# Reshaping a minibinder for an abasic site processing protein

The target is an abasic site processing protein from Alphaproteobacteria, possibly a single domain of it. The site includes a helical patch (Phe84, Met85, Arg87, Gly88), strand residues such as Arg59 and Arg134, and loops bearing Pro60, Lys62, Asp80, Thr82, Asn83, Lys92, Asp137 and Glu138.

Target sequence: MCNLYTVRKSAAEVAAHFGVAAPASFNTPEETLPGYPGMVVREADGERVLESMVWGFPRPMKSKKTGVPIKPKPVNNIADLTNFMWRGIAPKPQWRCLIPLTGFAEAEGEKGSMTRTWFRVKDAPIFAWAGMWRHSDEWGAVYSGLMTDANAAIAPVHNRMPVLLQEDEYDRWLHGSLADVEAFRDRVFPDKLIEMDRTTELWSRRAAKSAETN

Starting minibinder, 74 residues: GSELIYESKEVQVRRVKMPDGKLKLFVYIFDGPAAVSKPKDAKYSFELLEKDLEEFKNFADYYGAEKGVELFFL

Computed backbone of the complex, before any changes:
């Protein structure tokens, strides 16, 4: 599951990469956590736009003891396209988005002392994660990123990875059919394009609590 | 033949015996009250995996049928 990614570039630099007009200033931190604002690119009226949305679809929850509704949890990963949560949006290109990022992290090591391992795309200061979005009453506009099986570069650390997009794939993601969505999910992103940086920074210090996979 | 598993306002979930003898869950969403509706009258229907049943019930209880239809068929 991806629960931490970075955008260590300005909104203007992100906008330039995706061919959008520079927005007004965004107040989003460089590290993006589930349930907090992040940058997304979507298409509106035939134009790409850069917006702030909340990372995660609201998942209704109940108390295990009492059965009473409790605060929804963010679902920030699209782990299983067959889940009913994605049925209304996955076939429809209007609900696609690109998630700008400069890197993403996974936990590695022993339980209780796990550290952060960072991944990025070689020679790509900004790259994209395939996403979907919708309106929500709870949190306004929300988004989630599509997950797939880890390639050989990521598999030693974690068994899942974001569906990453190269620049010539952005339009196919934003406009493609459901079959195109499934083709991106099933495609193996080239492992030779992935760069890894193992660090000693502890995961639990700043990691947001993960939403469960759907 | 099917077994009613869950019913709320405009939504039913039923366990249906398939021709091969296997049991599957289906969601049925109606334009009117589920209590007086039959699966053939559903405006929308889809298969629900057994692992997703409790999560779906939570969605249906929380959002209600009107919002649920909006969320599933945008």
């Amino acid at each position: 599951m991806c629960n931490l990614y970075t955008v260590r570039k300005s909104a203007a630099e992100v906008a330039a990469h995706f061919g959008v007009a520079a927005p007004a200033s965004f107040n989003t931190p460089e590290e993006t956590l589930p349930g907090y604002p992040g940058m997304v690119v979507r298409e509106a009226d035939g134009e790409r736009v850069l917006e702030s949305m909340v990372w995660g679809f609201p998942r209704p929850m109940k108390s295990k003891k009492t059965g009473v509704p409790i605060k929804p949890k963010p679902v920030n990963n699209i782990a299983d396209l067959t889940n009913f949560m994605w049925r209304g949006i996955a076939p429809k290109p209007q609900w696609r988005c690109l998630i700008p990022l400069t890197g993403f992290a996974e936990a590695e090591g022993e339980k209780g002392s796990m550290t952060r391992t960072w991944f990025r795309v070689k020679d790509a200061p900004i790259f994209a994660w395939a996403g979907m979005w919708r309106h929500s009453d709870e949190w306004g506009a929300v988004y989630s990123g599509l997950m797939t099986d880890a390639n050989a570069a990521i598999a030693p650390v974690h068994n899942r990875m974001p569906v990453l997009l190269q620049e010539d794939e952005y339009d196919r993601w934003l406009h493609g059919s459901l079959a195109d969505v499934e083709a991106f999910r099933d495609r193996v992103f080239p492992d030779k394009l992935i760069e890894m940086d193992r660090t000693t920074e502890l995961w639990s210090r700043r990691a947001a609590k993960s939403a469960e996979t759907n | 033949g099917s077994e009613l598993i869950y019913e709320s306002k405009e939504v039913q979930v039923r366990r249906v015996k398939m021709p091969d003898g296997k049991l599957k869950l289906f969601v049925y969403i109606f334009d009117g009250p589920a209590a007086v509706s039959k699966p053939k009258d559903a405006k929308y229907s889809f298969e629900l995996l057994e692992k997703d049943l409790e999560e779906f019930k939570n969605f249906a209880d929380y959002y209600g049928a009107e919002k649920g239809v909006e969320l599933f068929f945008l």

The structures here are computer models, so every effect on binding is a prediction rather than a measurement. Each mutant is built on and compared with the baseline, the best design so far. Replacements are always in the binder.

## 1. Positions 52 and 73

We change aspartate 52 to valine and phenylalanine 73 to serine. Asp52, in the binder's first helix, rests against the target's Phe84, while Phe73, in the second, only grazes its Gly88 and Lys92.

Edited this way, the binder is predicted to bind much less strongly. No reliable pose emerges, leaving no contacts to explain why.

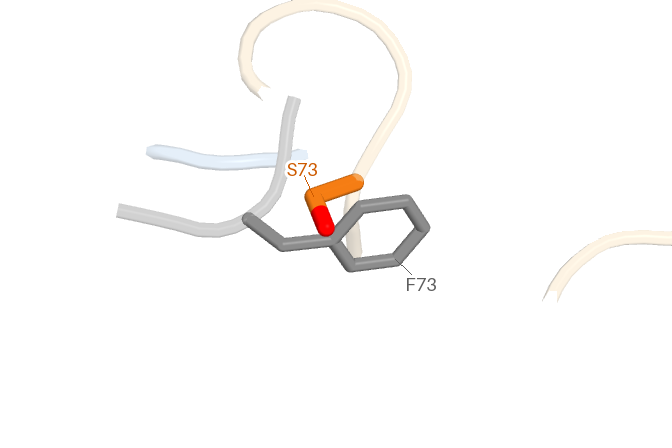
Phenylalanine 73 to serine, with the old side chain gray and the new one orange; target residues, blue in these close-ups, are too distant to appear. Here and below, any dashes link polar atoms that lie close in one sampled model; the description keeps to bonds found in a majority of the models.

## 2. Positions 47 and 58

Next come glutamate 47 to aspartate and asparagine 58 to histidine. Glu47, on the fourth strand, brushes the target's Arg87, and Asn58, in the first helix, leans on its Lys62.

The pair weakens predicted binding, and the model finds no convincing placement. Histidine may be too bulky beside the lysine, but either replacement could be responsible.

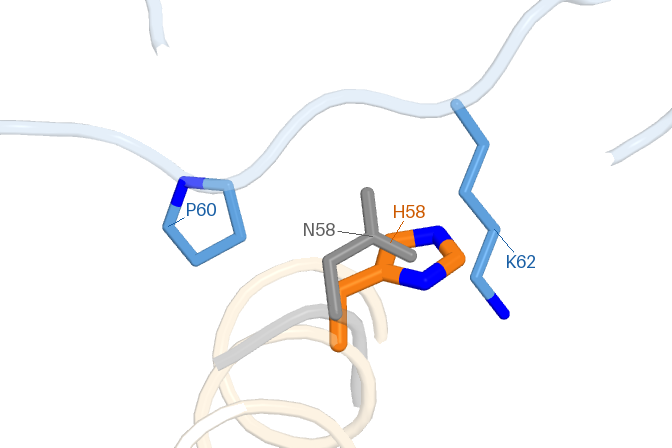
Asparagine 58 to histidine, near the target's Pro60 and Lys62.

## 3. Positions 48 and 59

This mutant takes leucine 48 to tyrosine and phenylalanine 59 to methionine. Leu48, on the fourth strand, skims the target's Phe84. Phe59, in the first helix, nestles among the target's Arg59, Pro60, Phe84 and Met85.

The computed call is a large loss, with no dependable pose. Flexible methionine may fill that space less well than a flat ring, though the tyrosine could also interfere.

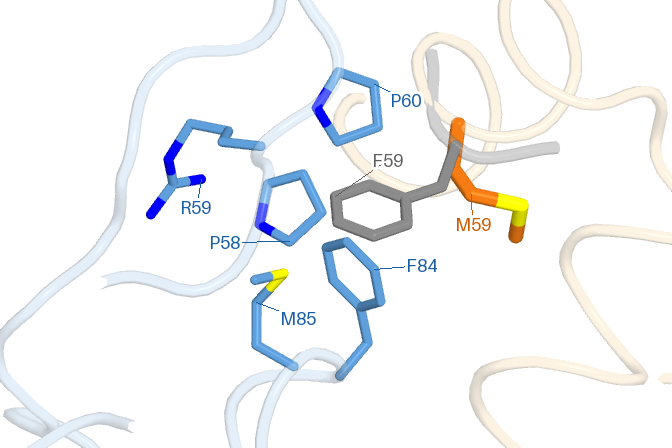
Phenylalanine 59 to methionine, among the target's Pro58, Arg59, Pro60, Phe84 and Met85.

## 4. Positions 59 and 67

Phenylalanine 59 to methionine now accompanies lysine 67 to methionine. Phe59 sits by the target's Pro60 and Phe84, and Lys67, in the second helix, forms a salt bridge with its Asp137.

If these are introduced, binding is expected to weaken. The pose is again uncertain. The shared Met59 is a suspect, but methionine at 67 also gives up the charge that paired with Asp137.

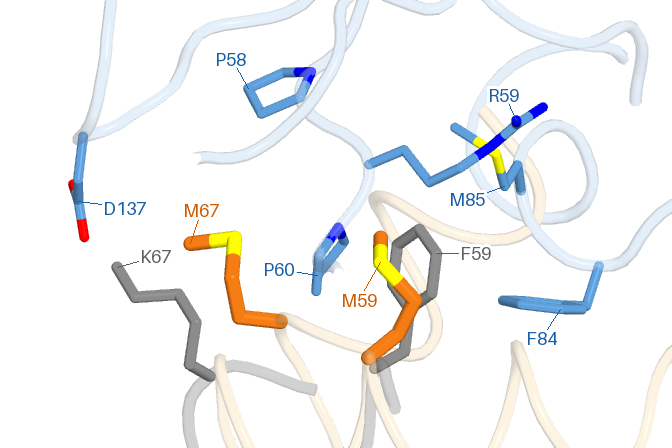
Phenylalanine 59 and lysine 67 to methionine, laid onto the baseline pose near the target's Pro60, Phe84 and Asp137.

## 5. Positions 62 and 63

Here we change tyrosine 62 to phenylalanine and tyrosine 63 to phenylalanine. Both first-helix rings lie against the target's Pro60, and Tyr63 also touches and hydrogen-bonds to its Glu138.

For predicted binding, this is detrimental, and no trustworthy complex forms. Only the hydroxyls are gone, suggesting that at least one matters, plausibly through the bond to Glu138.

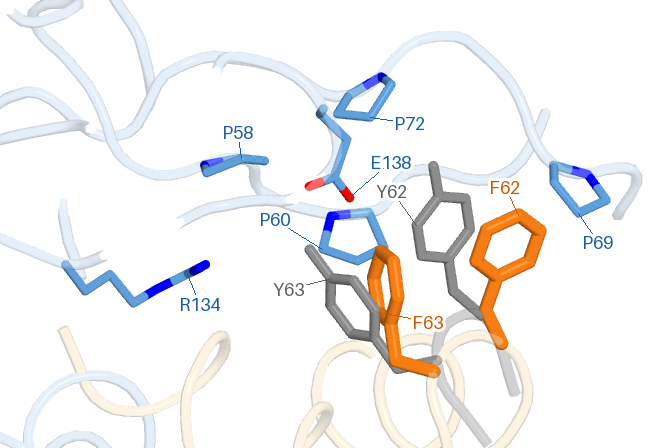
Tyrosines 62 and 63 to phenylalanine, laid onto the baseline pose near the target's Pro60, Arg134 and Glu138.

## 6. Positions 49 and 58

The replacements are leucine 49 to asparagine and asparagine 58 to aspartate. Leu49, in a loop, hardly reaches the target's Thr82, while Asn58 rests on its Lys62.

Modelled binding is improved, and this becomes the baseline. Asn49 hydrogen-bonds to Thr82, and the binder's Glu55 gains a hydrogen bond to the target's Asn83. Asp58 only grazes Pro60 and Lys62, though its charge may suit the lysine. A polar fit at this polar loop apparently outweighs the binder's lost contacts from Phe46 to Phe84 and from Phe72 to Gly88.

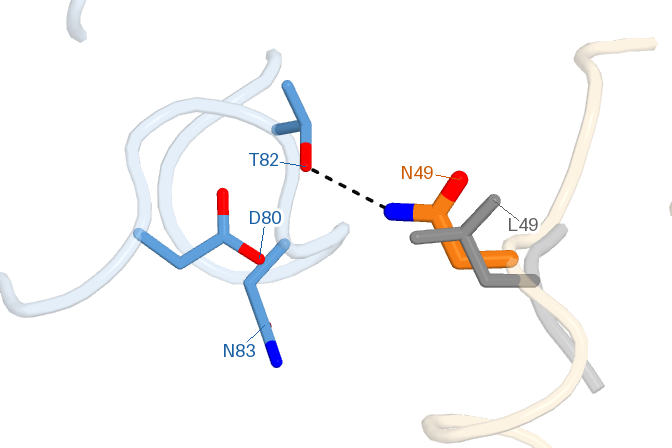
Leucine 49 to asparagine, beside the target's Asp80, Thr82 and Asn83.

## 7. Positions 52 and 62

We try aspartate 52 to glutamate with tyrosine 62 to phenylalanine. Asp52 now hydrogen-bonds to the target's Asn83 and touches Phe84, close to the like-charged Asp80. Tyr62 lies on the target's Pro60.

With these edits, the binder should bind far less strongly, according to the model, which yields no reliable pose. The longer glutamate may overshoot Asn83, but the missing tyrosine hydroxyl could matter too.

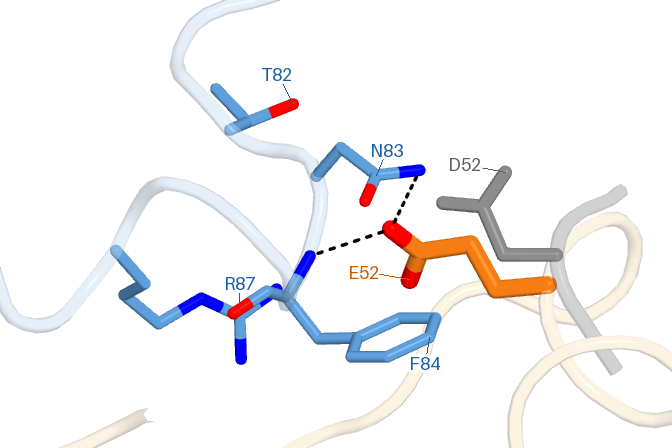
Aspartate 52 to glutamate, near the target's Thr82, Asn83, Phe84 and Arg87.

## 8. Positions 11 and 68

This mutant changes valine 11 to isoleucine, in the second strand, and glycine 68 to isoleucine, in the second helix. Neither original residue has a steady target contact.

The pair greatly strengthens predicted binding and is carried forward. Neither isoleucine makes steady contact either, yet the binder's Tyr62 now hydrogen-bonds to Glu138, its Phe72 meets Arg87 through packing and a backbone hydrogen bond, and its Asp52 no longer crowds Asp80. The effect looks indirect: replacing a flexible helix glycine or filling out the core may steady the fold.

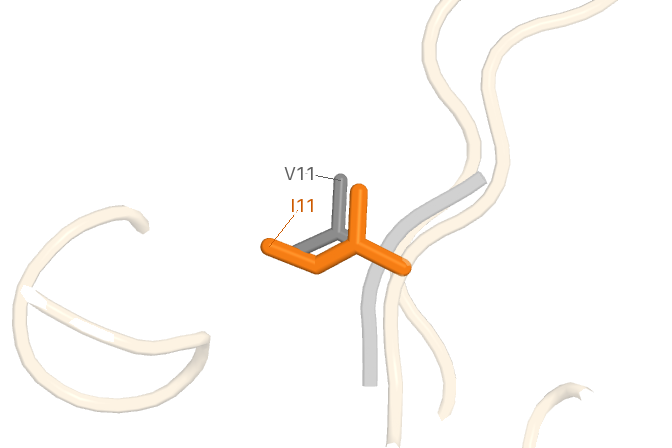
Valine 11 to isoleucine, with no target residue close enough to draw.

## 9. Positions 63 and 72

Next are tyrosine 63 to leucine and phenylalanine 72 to aspartate. Tyr63 engages the target's Pro60 and Glu138, while Phe72, in the second helix, covers its Phe84 and Arg87.

The predicted call is a large loss. Leu63 barely reaches Glu138, and the binder's Tyr62 also loses its bond there. Asp72 touches Gly88 and forms a salt bridge with Lys92 but abandons Phe84. New charge pairing seems a poor trade for the lost packing and hydrogen bonds.

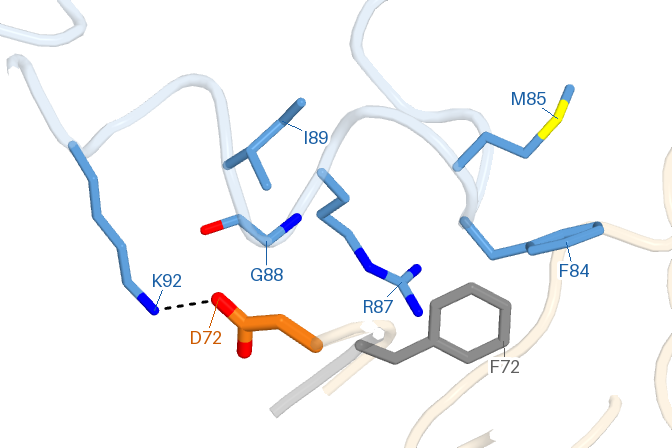
Phenylalanine 72 to aspartate, near the target's Phe84, Arg87, Gly88 and Lys92.

## 10. Positions 72 and 73

We change phenylalanine 72 to valine and phenylalanine 73 to leucine. In the baseline, both rings touch the target's Arg87, and Phe72 also reaches its Phe84.

If these go in, binding is expected to improve, so the baseline adopts both. Val72 still contacts Phe84 and Arg87, and its backbone now hydrogen-bonds to Gly88 instead of Arg87. Leu73 just brushes Arg87 and Lys92. Smaller hydrophobic side chains may let the backbones meet more comfortably.

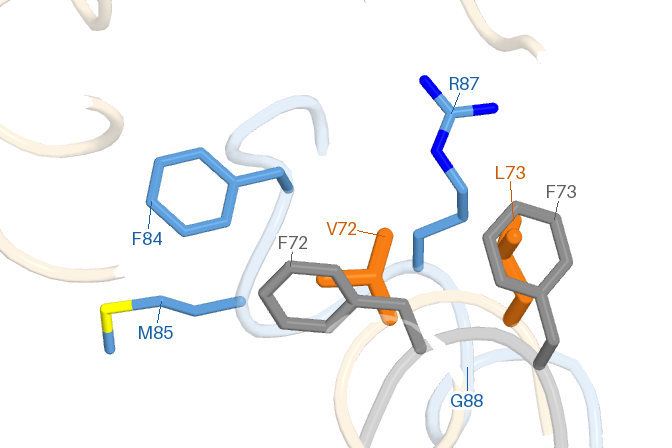
Phenylalanine 72 to valine and phenylalanine 73 to leucine, by the target's Phe84, Met85, Arg87 and Gly88.

## 11. Positions 56 and 73

This mutant combines phenylalanine 56 to leucine with leucine 73 to valine. Phe56, in the first helix, presses on the target's Phe84, and Leu73 skims its Arg87 and Lys92.

For modelled binding, the combination is detrimental. Leu56 keeps touching Phe84, and Val73's backbone bonds to Lys92. The backbone bond to Gly88 passes from the binder's Val72 to Leu71, and Asn49 loses its bond to the Thr82 backbone. The smaller side chains may shift how the binder sits.

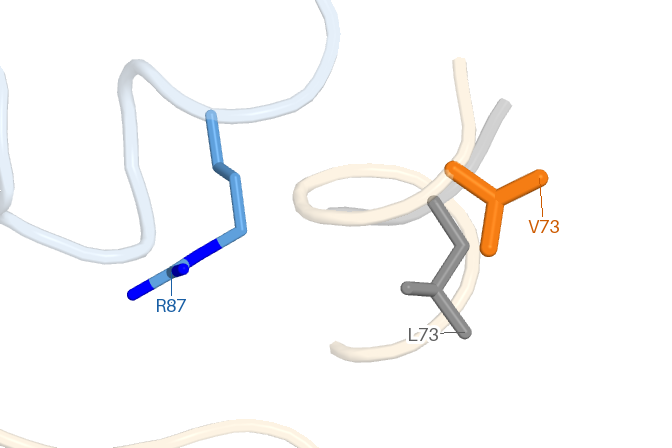
Leucine 73 to valine, near the target's Arg87.

## 12. Positions 46 and 70

The replacements are phenylalanine 46 to tyrosine and glutamate 70 to asparagine. Phe46, on the fourth strand, lies against the target's Arg87. Glu70, in the second helix, has no steady target contact.

Predicted binding is impaired. Tyr46 only grazes Arg87, and Asn70 finds no steady partner. The hydroxyl may displace the ring, or asparagine may support the helix less well.

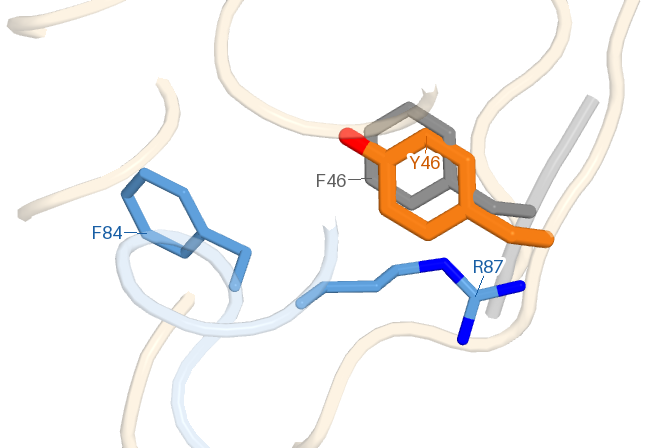
Phenylalanine 46 to tyrosine, near the target's Phe84 and Arg87.

## 13. Positions 47 and 56

We pair glutamate 47 to aspartate with phenylalanine 56 to asparagine. Glu47 now lacks any steady target contact, while Phe56 rests on the target's Phe84.

So edited, the binder is predicted to bind much less strongly, with no credible pose. Small, polar asparagine is probably a poor partner for Phe84, although Asp47 also appeared in the weaker mutant 2.

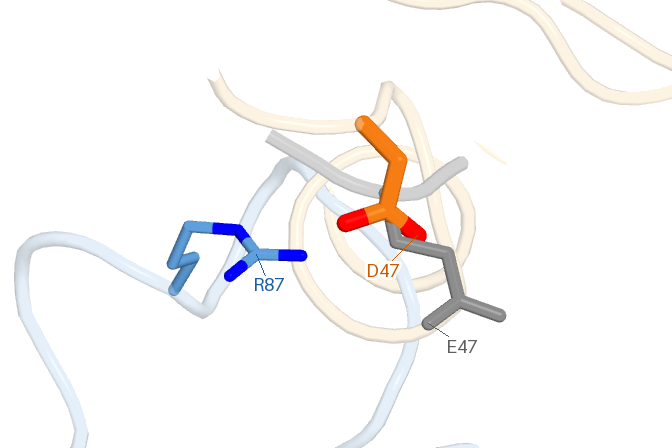
Glutamate 47 to aspartate, laid onto the baseline pose near the target's Arg87.

## 14. Positions 52 and 71

Here we change aspartate 52 to leucine and leucine 71 to tyrosine. Asp52 hydrogen-bonds to the target's Asn83 and touches Phe84. Leu71, in the second helix, leans on its Arg134.

The pair weakens computed binding. Both new residues keep their packing partners, but Leu52 cannot bond to Asn83. The binder's Asn49 also loses its bonds to Thr82, and Lys51 its salt bridge with Asp80, suggesting that Asp52 helps organize this polar network.

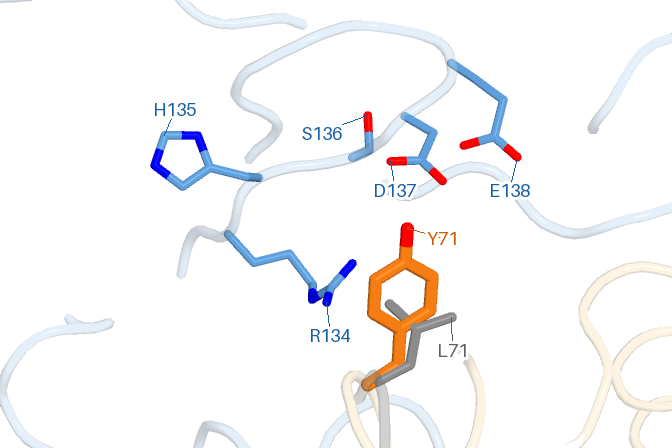
Leucine 71 to tyrosine, beside the target's Arg134 through Glu138.

## 15. Positions 56 and 59

This mutant takes phenylalanine 56 to leucine and phenylalanine 59 to valine. Both rings meet the target's Phe84, and Phe59 also contacts its Arg59, Pro60 and Met85.

The modelled call is a large loss. Leu56 still touches Phe84, and Val59 retains Pro60 and Phe84 but falls short of Arg59 and Met85. The binder's Lys67 loses Asp137 and approaches the like-charged Arg134. Underfilling the hydrophobic center probably unsettles the edges.

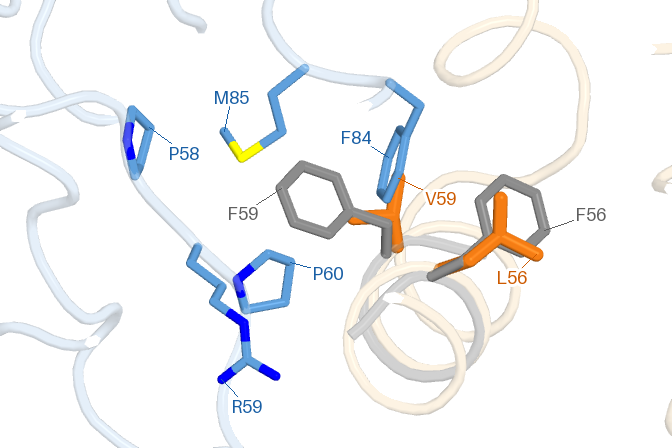
Phenylalanine 59 to valine and phenylalanine 56 to leucine, among the target's Pro58, Arg59, Pro60, Phe84 and Met85.

## What this target wants

Mutant 10 is the overall best, with a confidently modelled interface and far better predicted binding than the start. It carries Ile11, Asn49, Asp58, Ile68, Val72 and Leu73.

Final sequence: GSELIYESKEIQVRRVKMPDGKLKLFVYIFDGPAAVSKPKDAKYSFELNEKDLEEFKDFADYYGAEKIVELVLL

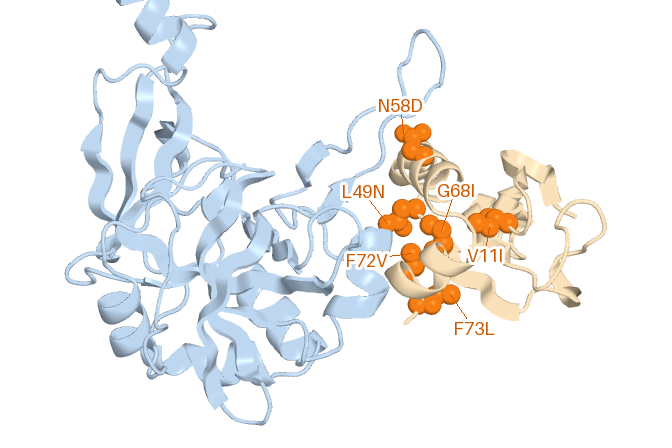
The final complex, with the target pale blue, the binder pale orange and side chains that differ from the start as orange spheres.

Replacements came in pairs, so individual credit is tentative. The predictions favor a hydrophobic center on the target's Phe84 and Pro60, with phenylalanines at binder positions 56 and 59. Nearby, they favor Phe46 against Arg87, compact hydrophobic residues at 72 and 73, and isoleucines at 11 and 68, outside the contact surface.

Around that center, they favor matched polar partners: the binder's Asn49 with Thr82, Asp52 with Asn83, and Tyr63 with Glu138. The best design also keeps salt bridges from its Lys51, Glu55, Asp61 and Lys67 to the target's Asp80, Arg59, Lys62 and Asp137, respectively. The models argue against shrinking the central rings, stripping the hydroxyls at 62 and 63, lengthening Asp52 or making it hydrophobic, and putting a negative charge at 72.